# Designing a minibinder for a nucleoside diphosphate kinase regulator

The target is a nucleoside diphosphate kinase regulator from Alphaproteobacteria: MNTTPTTERVRLPKVILDKTLINRLESLASSMMRRSPTLAERMMEELARAKLVAPEKLRSDIVTIGSAVTYRDLTSDRIRTVVLCYPEDEDIDQNRISVLTPVGVALLGLSAGATIPWLTRDDETRTLEVLTVSPPSTV

The starting design is a 90-residue minibinder: SLSEALYNAVLAFKKNPEIGYSMVSKIGGISFEEAKKLLEEAELLVETYGLGFSEEQQIEAMARFLERMLKNPKESPKEIMEEVLEEIKQ

Predicted starting complex, target first:
């Protein structure tokens, strides 16, 4: 069935990842498969379509582990700044969110200016827009 | 009821955050600063973990989160929000 034009799948943004991270990210996604199969499958799909680059080739405006990301939820028009991290480094009080979250999976590997649609359970689409990316700090 | 009062507080928060903070402070018998922290934490958590939920489901999740945190202030906010979202998913 062709969905209505308003629910047609939007073209997904490019995902660009530091190739040295791919094995760990795949392992994390696999480890989540039992607890959250939908999220794990979504993460595996994003990793599978990612363009892998050497770390020195990764532009500073691409979201990677440790990046500070400012994004807008286009449904609520709310803007937030978070730091993307591995699960063991999650700290909500410091706005550090795990890559193994819906927002984390959506943001990983996106460039500033990109948008990513996220289909809700009732076929509504919520869309995130990456506004700015700051590269990982030294600490 | 407490549930209805907190739901209304979240609705008010979505329109005007200062009103939401004041309402949660009164409902919970906590300081304005504590209410602000809880509401902002609820919003961040529901956006982070609840992206796949509708706006109405997110508002409900925030209200349940606030109720649970007011009753059990030493529990983990992340764990409570995850439990709330799982309850709403069903």
């Amino acid at each position: 069935m062709n969905t209505t034009p308003t629910t047609e799948r939007v073209r997904l943004p490019k995902v660009i990842l530091d190739k040295t991270l791919i094995n760990r990210l795949e392992s994390l996604a696999s480890s989540m498969m039992r607890r959250s199969p939908t999220l794990a499958e979504r993460m595996m799909e994003e990793l599978a379509r990612a363009k892998l680059v050497a770390p020195e080739k990764l532009r500073s405006d691409i979201v990677t582990i440790g990046s500070a990301v400012t994004y807008r939820d286009l449904t609520s028009d709310r803007i937030r700044t978070v730091v993307l991290c591995y699960p063991e480094d999650e700290d909500i009080d410091q706005n550090r969110i795990s890559v193994l979250t819906p927002v984390g999976v959506a943001l990983l590997g996106l460039s500033a200016g990109a948008t990513i649609p996220w289909l809700t359970r009732d076929d509504e689409t919520r869309t995130l827009e990456v506004l700015t990316v700051s590269p990982p700090s030294t600490v | 009821s407490l549930s209805e009062a907190l739901y209304n507080a979240v609705l008010a928060f979505k329109k005007n955050p200062e009103i939401g903070y004041s309402m949660v402070s009164k409902i919970g018998g906590i300081s304005f600063e504590e209410a602000k922290k809880l509401l902002e934490e609820a919003e961040l958590l529901v956006e982070t973990y609840g992206l796949g939920f509708s706006e109405e489901q997110q508002i409900e999740a925030m209200a349940r989160f606030l109720e649970r945190m007011l009753k059990n202030p030493k529990e983990s906010p992340k764990e409570i929000m995850e439990e709330v979202l799982e309850e709403i998913k069903q």

The target's site combines nonpolar residues, including Ile92, Ile97, Pro102, Val103, Trp118 and Leu128, with several charged ones. Arg78 and Arg80 lie on a strand, Arg121 and Arg126 form a second basic pair, and Glu90 and Asp93 sit in a loop. The binder meets this surface mainly through helix 3 and the loop that follows it.

Every structure and binding outcome here is a computational prediction, not an assay result.

## 1. p.Phe53Gln

One would expect the p.Phe53Gln variant, compared with the starting design, to bind the target more weakly. Binder loop residue Phe53 only grazes the target's Thr120, Arg121 and Arg126, and the variant cannot be placed reliably, so the contacts leave the loss unexplained.

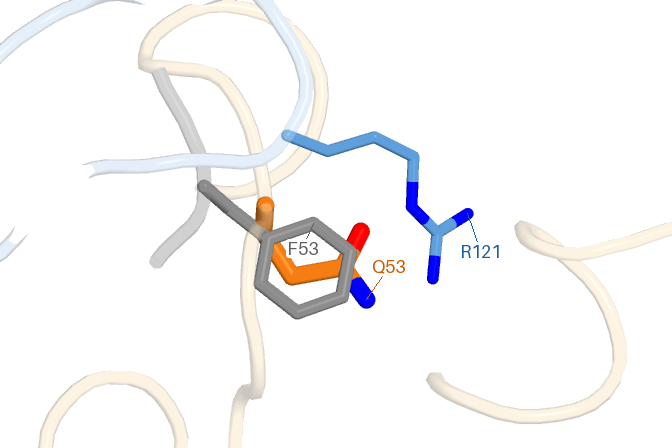
The p.Phe53Gln change near target Arg121, with the old side chain in gray, the new one in orange and the target in blue. Dashes in these pictures mark polar contacts in a single prediction; a bond that most other predictions lack is treated as absent in the text.

## 2. p.Glu47Lys

Relative to the starting design, p.Glu47Lys is predicted to disfavor complex formation. Glu47, on binder helix 3, forms a salt bridge with target Arg80. The variant has no dependable structure, but lysine would plausibly turn that attraction into repulsion.

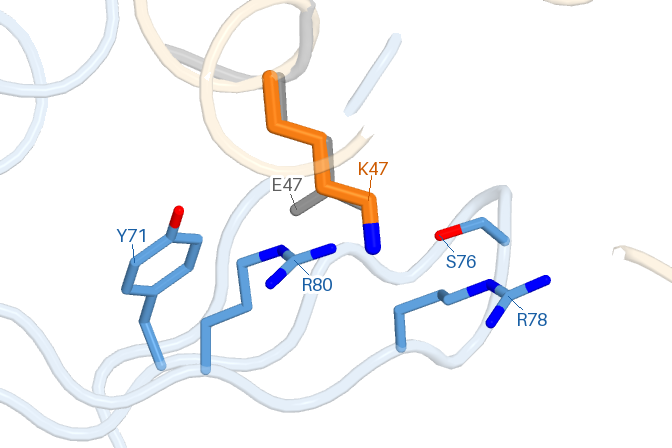
The p.Glu47Lys variant laid onto the earlier pose, with target Tyr71, Ser76, Arg78 and Arg80.

## 3. p.Glu47Tyr

When p.Glu47Tyr is modeled, the complex is about as stable as before, and the change is not kept. Tyrosine cannot reproduce the salt bridge to target Arg80, and its own contacts are uncertain. This position appears to tolerate a neutral side chain better than a positive one.

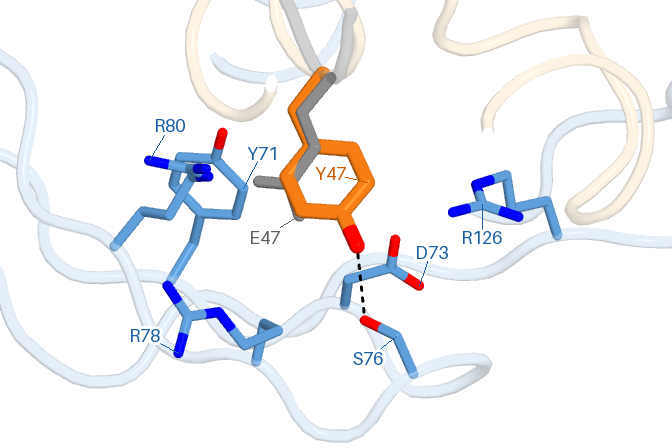
The p.Glu47Tyr change with target Tyr71, Asp73, Arg78 and Arg80.

## 4. p.Leu44Met + p.Leu51Gly

The p.Leu44Met + p.Leu51Gly variant is expected to bind more weakly than the starting design. On the binder, Leu44 in helix 3 rests against target Arg80, while Leu51 in the loop nestles among target Pro102, Val103, Trp118 and Leu128. Glycine would probably leave that nonpolar patch uncovered, but the new pose is uncertain and the two changes cannot be separated.

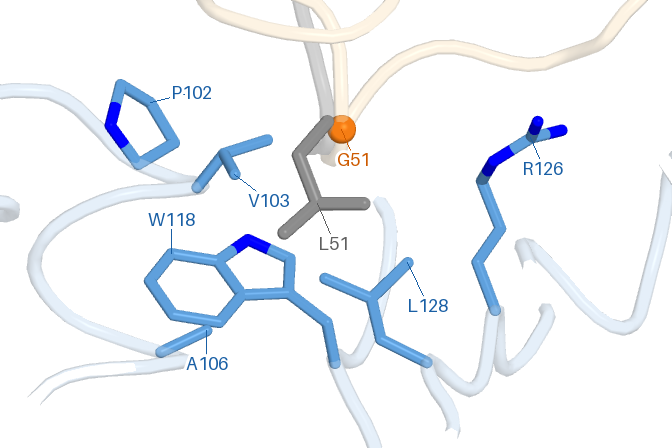
The p.Leu51Gly change laid onto the earlier pose, with target Pro102, Val103, Trp118 and Leu128.

## 5. p.Gln57Glu

Relative to the starting design, p.Gln57Glu is predicted to strongly favor complex formation. Gln57, on binder helix 4, hardly reaches target Arg121, whereas glutamate forms a salt bridge with it. The likely benefit is a complementary charge with almost no change in shape. Binder Leu51 also gains a backbone hydrogen bond to target Arg126, and binder Ser54 meets target Asp122. This becomes the best design so far.

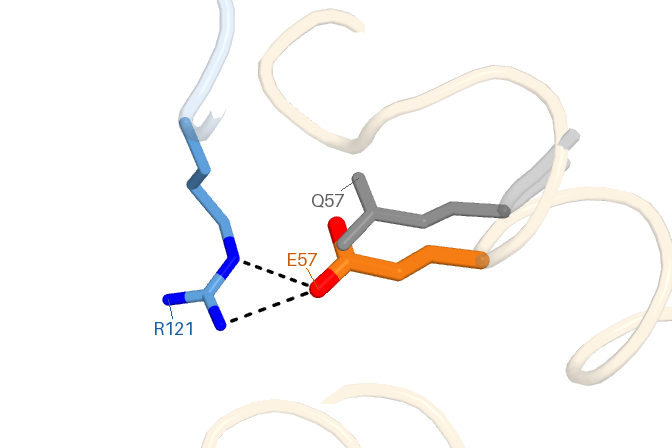
The p.Gln57Glu change beside target Arg121.

## 6. p.Phe53Glu

When p.Phe53Glu is modeled, the complex is greatly destabilized. In the best design so far, binder Phe53 lies against target Arg121 and makes a backbone hydrogen bond to target Arg126. Glutamate keeps that bond and adds a salt bridge to Arg121, though binder Glu47 loses one to target Arg78. Both polar replacements fare poorly, suggesting that the aromatic ring provides packing or loop support that a charge cannot replace.

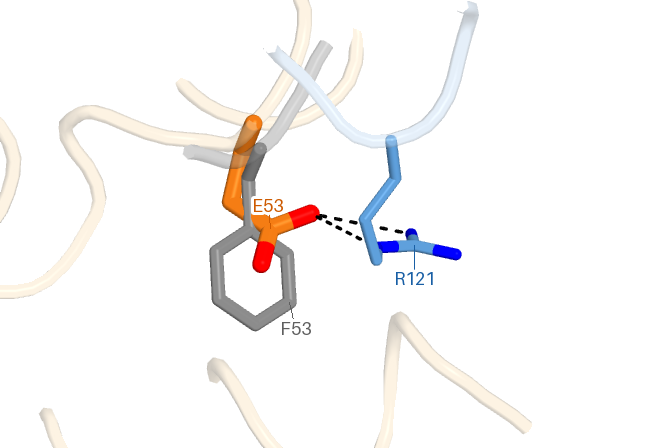
The p.Phe53Glu change beside target Arg121.

## 7. p.Leu51Glu + p.Gly52Glu

One would expect p.Leu51Glu + p.Gly52Glu to bind far more weakly than the best design so far. Binder Leu51 covers the nonpolar patch, and its neighbor Gly52 hydrogen-bonds to target Arg121, backbone to backbone. No trustworthy pose emerges for the variant. Burying a charge, restricting a loop that relies on glycine's flexibility, or both could account for the loss.

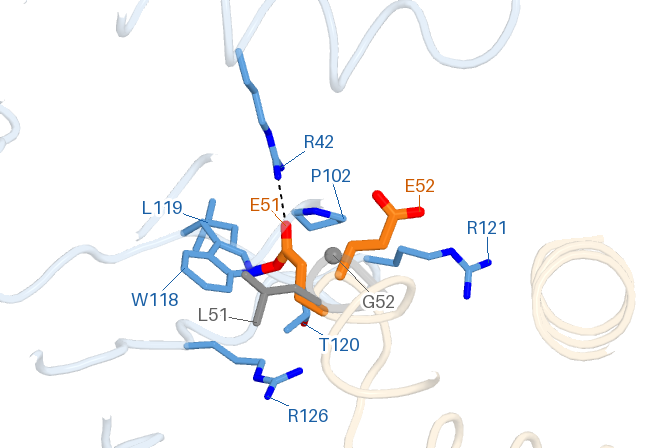
The p.Leu51Glu + p.Gly52Glu changes with target Pro102, Trp118, Arg121 and Arg126.

## 8. p.Glu43Ser

Relative to the best design so far, p.Glu43Ser is predicted to favor complex formation. Glu43, on binder helix 3, forms salt bridges with target Arg78 and Arg80. Serine instead engages Arg80 through side-chain and backbone hydrogen bonds. Meanwhile, binder Glu47 gives up target Arg78 to contact target Tyr71, despite approaching the target's acidic Asp73. A smaller side chain may let this region fit more comfortably. The change is carried forward.

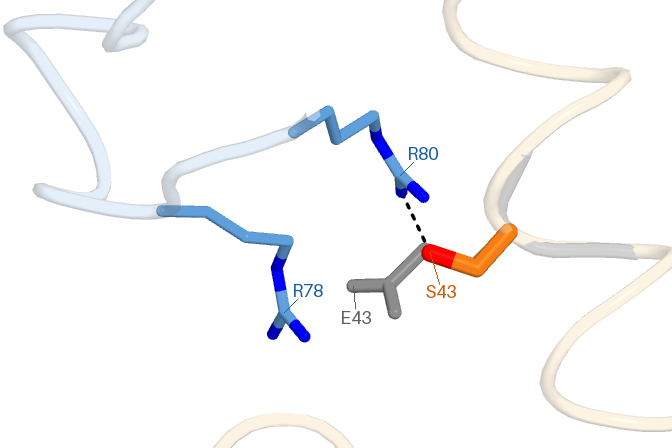
The p.Glu43Ser change with target Arg78 and Arg80.

## 9. p.Ser54Lys

When p.Ser54Lys is modeled, the complex is destabilized. At this binder loop position, serine and lysine both touch target Asp122, and no salt bridge appears despite the opposite charges. The contacts do not explain the decline.

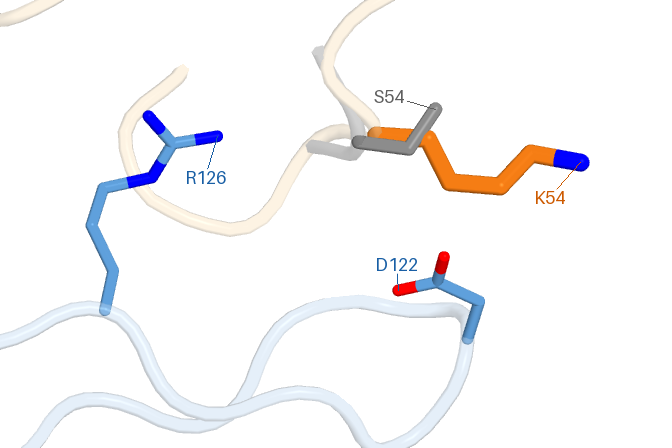
The p.Ser54Lys change with target Asp122 and Arg126.

## 10. p.Lys89Ala

The p.Lys89Ala variant is expected to bind about as tightly as the best design so far. Lys89, on binder helix 5, leans on target Arg121, which alanine only brushes. That packing seems to contribute little, and the change is not adopted.

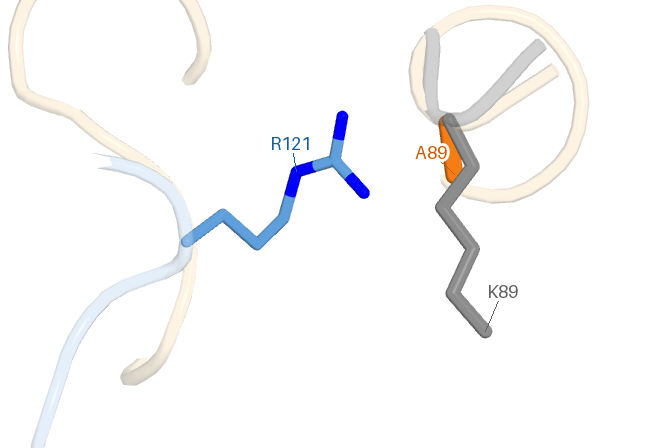
The p.Lys89Ala change beside target Arg121.

## 11. p.Thr48Met

Relative to the best design so far, p.Thr48Met is predicted to strongly disfavor complex formation. Thr48, on binder helix 3, fits against target Ile97 and Thr101, and its backbone hydrogen-bonds to that of target Val103. Methionine reaches target Val82, Ile97 and Val103 but loses the bond, and binder Leu51 loses its contacts with target Arg126. The longer side chain probably keeps the backbones from approaching closely.

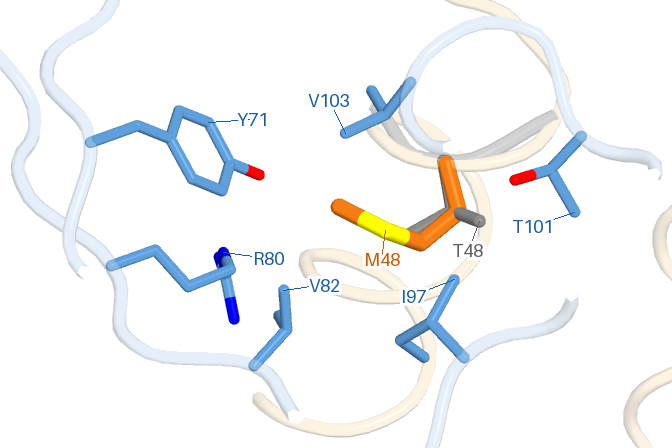
The p.Thr48Met change with target Val82, Ile97, Thr101 and Val103.

## 12. p.Leu44Asp

When p.Leu44Asp is modeled, the complex becomes less stable. Binder Leu44 now contacts target Ile92 and Asn95, while aspartate forms salt bridges with target Arg78 and Arg80. Although other contacts appear too, binder Ser43 loses its hydrogen bonds to Arg80, and binder Thr48 loses its backbone bond to target Val103. The new charge pairs apparently cost more than they return.

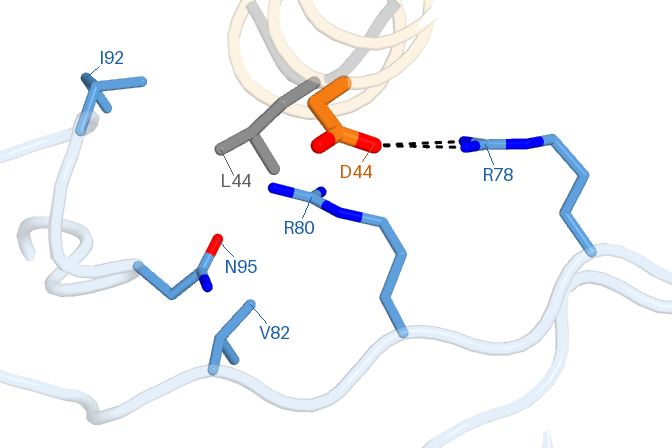
The p.Leu44Asp change with target Arg78, Arg80, Ile92 and Asn95.

## 13. p.Glu47Asp + p.Lys78Val

One would expect p.Glu47Asp + p.Lys78Val to bind more tightly than the best design so far. Binder Glu47 contacts target Tyr71 and Arg80 but sits near the like charge of target Asp73. The shorter aspartate leaves Tyr71 and Asp73 and pairs with both target Arg78 and Arg80.

On binder helix 5, Lys78 loses its salt bridge with target Glu90, and valine only skims that residue and target Ile92. Better charge placement at binder position 47 is a plausible explanation, but neither change is tested alone. Both are carried forward.

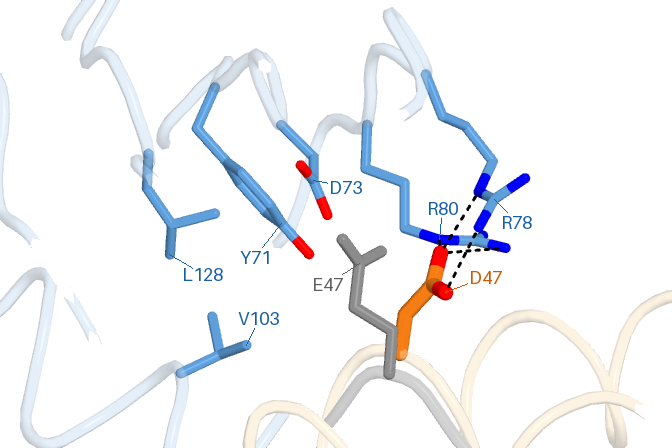
The p.Glu47Asp change with target Tyr71, Asp73, Arg78 and Arg80.

## 14. p.Leu44Arg

Relative to the best design so far, p.Leu44Arg is predicted to disfavor complex formation. Leucine's packing against target Arg80 and Ile92 gives way to a salt bridge with target Asp93, which binder Lys37 then loses. Binder Glu82 gains a bridge to target Arg35, evidently too little to compensate. With either charge faring worse, binder position 44 seems to prefer nonpolar packing.

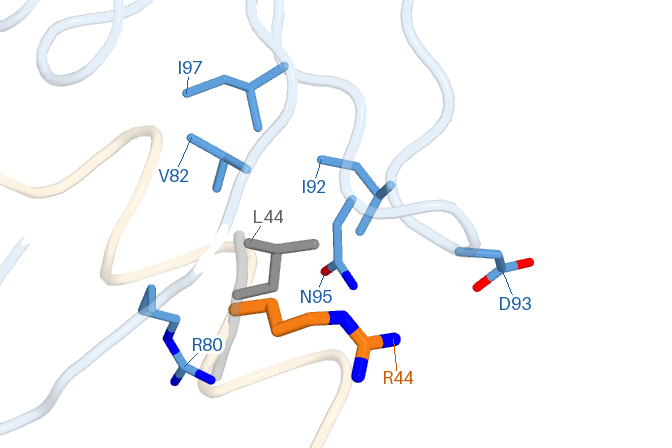
The p.Leu44Arg change with target Arg80, Ile92 and Asp93.

## 15. p.Leu51Phe + p.Gln58Phe

When p.Leu51Phe + p.Gln58Phe is modeled, the complex is destabilized. Binder Phe51 touches the same residues as leucine but loses the backbone hydrogen bond to target Arg126, and binder Thr48 loses its bond to target Val103. On binder helix 4, position 58 trades a glancing contact with Arg126 for packing against target Arg78. Extra bulk may disturb the fit, though either ring could be responsible.

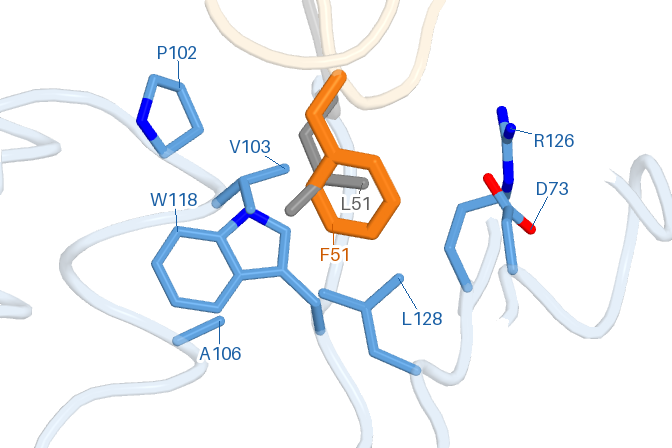
The p.Leu51Phe change with target Pro102, Val103, Trp118, Arg126 and Leu128.

## 16. p.Glu41Arg

The p.Glu41Arg variant is expected to bind about as tightly as the best design so far. Glu41, on binder helix 3, touches target Ile92 near the like charge of target Asp93. Arginine keeps the packing and pairs with Asp93, but binder Lys37 loses its own bridge there. The effects may cancel, and the change is not kept.

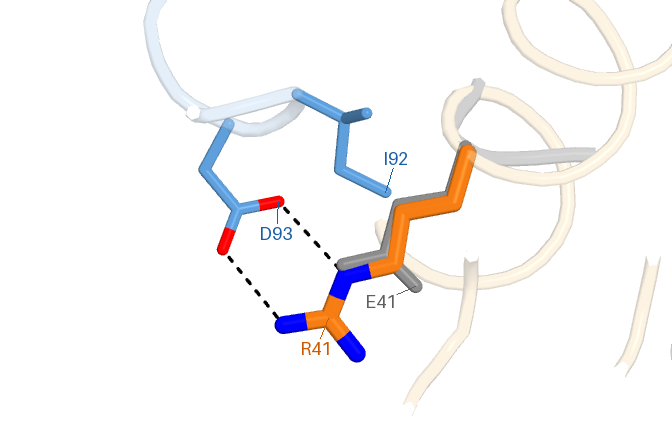
The p.Glu41Arg change with target Ile92 and Asp93.

## 17. p.Glu41Lys

Relative to the best design so far, p.Glu41Lys is predicted to leave complex formation essentially unaffected. Lysine also retains contact with target Ile92 and replaces binder Lys37 as the partner of target Asp93. This looks like another even exchange, so glutamate stays.

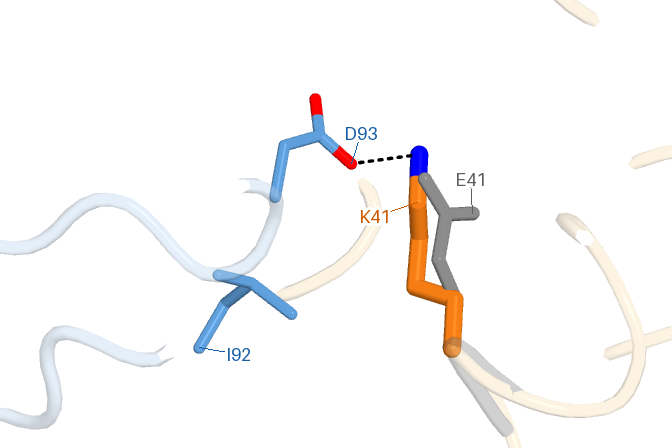
The p.Glu41Lys change with target Ile92 and Asp93.

## 18. p.Glu41Tyr

When p.Glu41Tyr is modeled, the stability of the complex is about the same. Tyrosine lies against target Ile92 and Asp93 and hydrogen-bonds to the latter, while binder Lys37 again loses its salt bridge. Charge seems to matter little at this position, and the change is set aside.

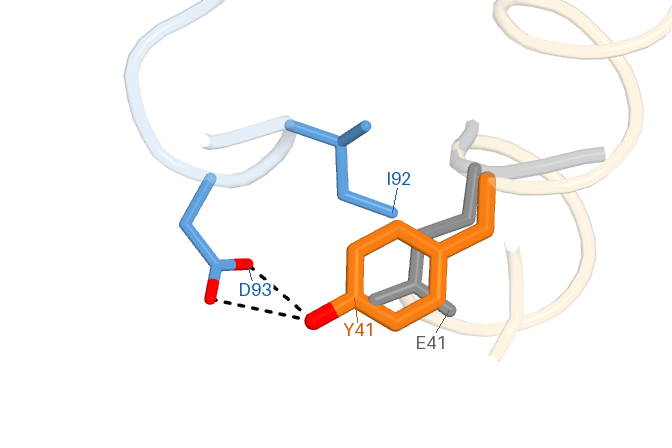
The p.Glu41Tyr change with target Ile92 and Asp93.

## 19. p.Leu51Ile

One would expect p.Leu51Ile to bind far more weakly than the best design so far. Isoleucine still meets target Pro102, Val103, Trp118 and Leu128, but loses both the packing and the backbone hydrogen bond with target Arg126. It matches leucine in size yet branches closer to the backbone, which suggests that shape matters here as well as hydrophobicity.

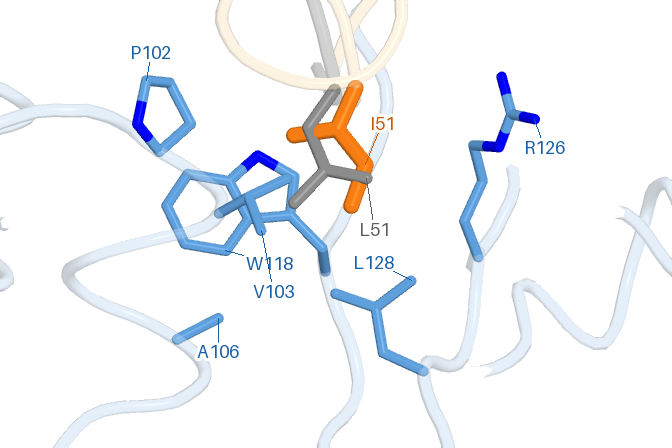
The p.Leu51Ile change with target Pro102, Val103, Trp118, Arg126 and Leu128.

## The best design overall

The best design carries p.Glu43Ser + p.Glu47Asp + p.Gln57Glu + p.Lys78Val. It is predicted to bind far better than the start, and its interface is modeled with confidence.

Its sequence is: SLSEALYNAVLAFKKNPEIGYSMVSKIGGISFEEAKKLLEEASLLVDTYGLGFSEEEQIEAMARFLERMLKNPKESPVEIMEEVLEEIKQ

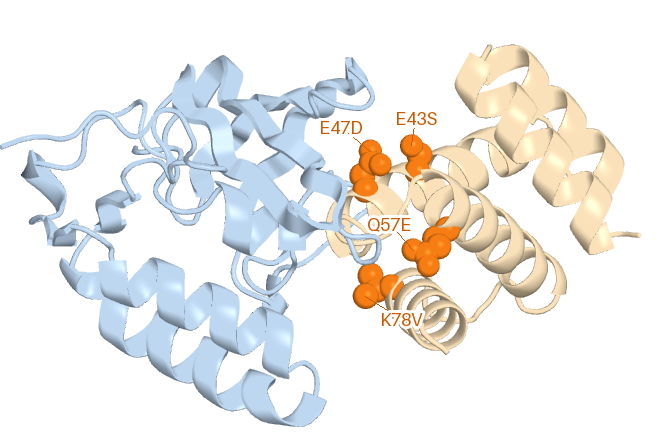
The whole final complex, with the target in pale blue, the binder in pale orange and side chains that differ from the start as orange spheres.

## What this target wants from a binder

The predictions favor a closely fitted core. On the binder, that means leucine at 51 on the nonpolar patch, compact threonine at 48, nonpolar leucine at 44, aromatic phenylalanine at 53 and probably glycine at 52. This arrangement supports backbone hydrogen bonds to target Val103, Arg121 and Arg126.

Around the core, they favor well-placed partners for the target's arginines: binder Glu57 for Arg121, binder Ser43 for Arg80, and binder Asp47 for Arg78 and Arg80, the last seen only alongside binder Val78. Binder positions 41 and 89 tolerate the replacements tried.

The predictions argue against lysine at binder positions 47 and 54, charge at 44, polar residues at 53, a long side chain at 48 and altered branching at 51. They also favor protecting existing contacts, since a new salt bridge may add nothing if it displaces another, and may do harm if it costs core packing or a backbone hydrogen bond.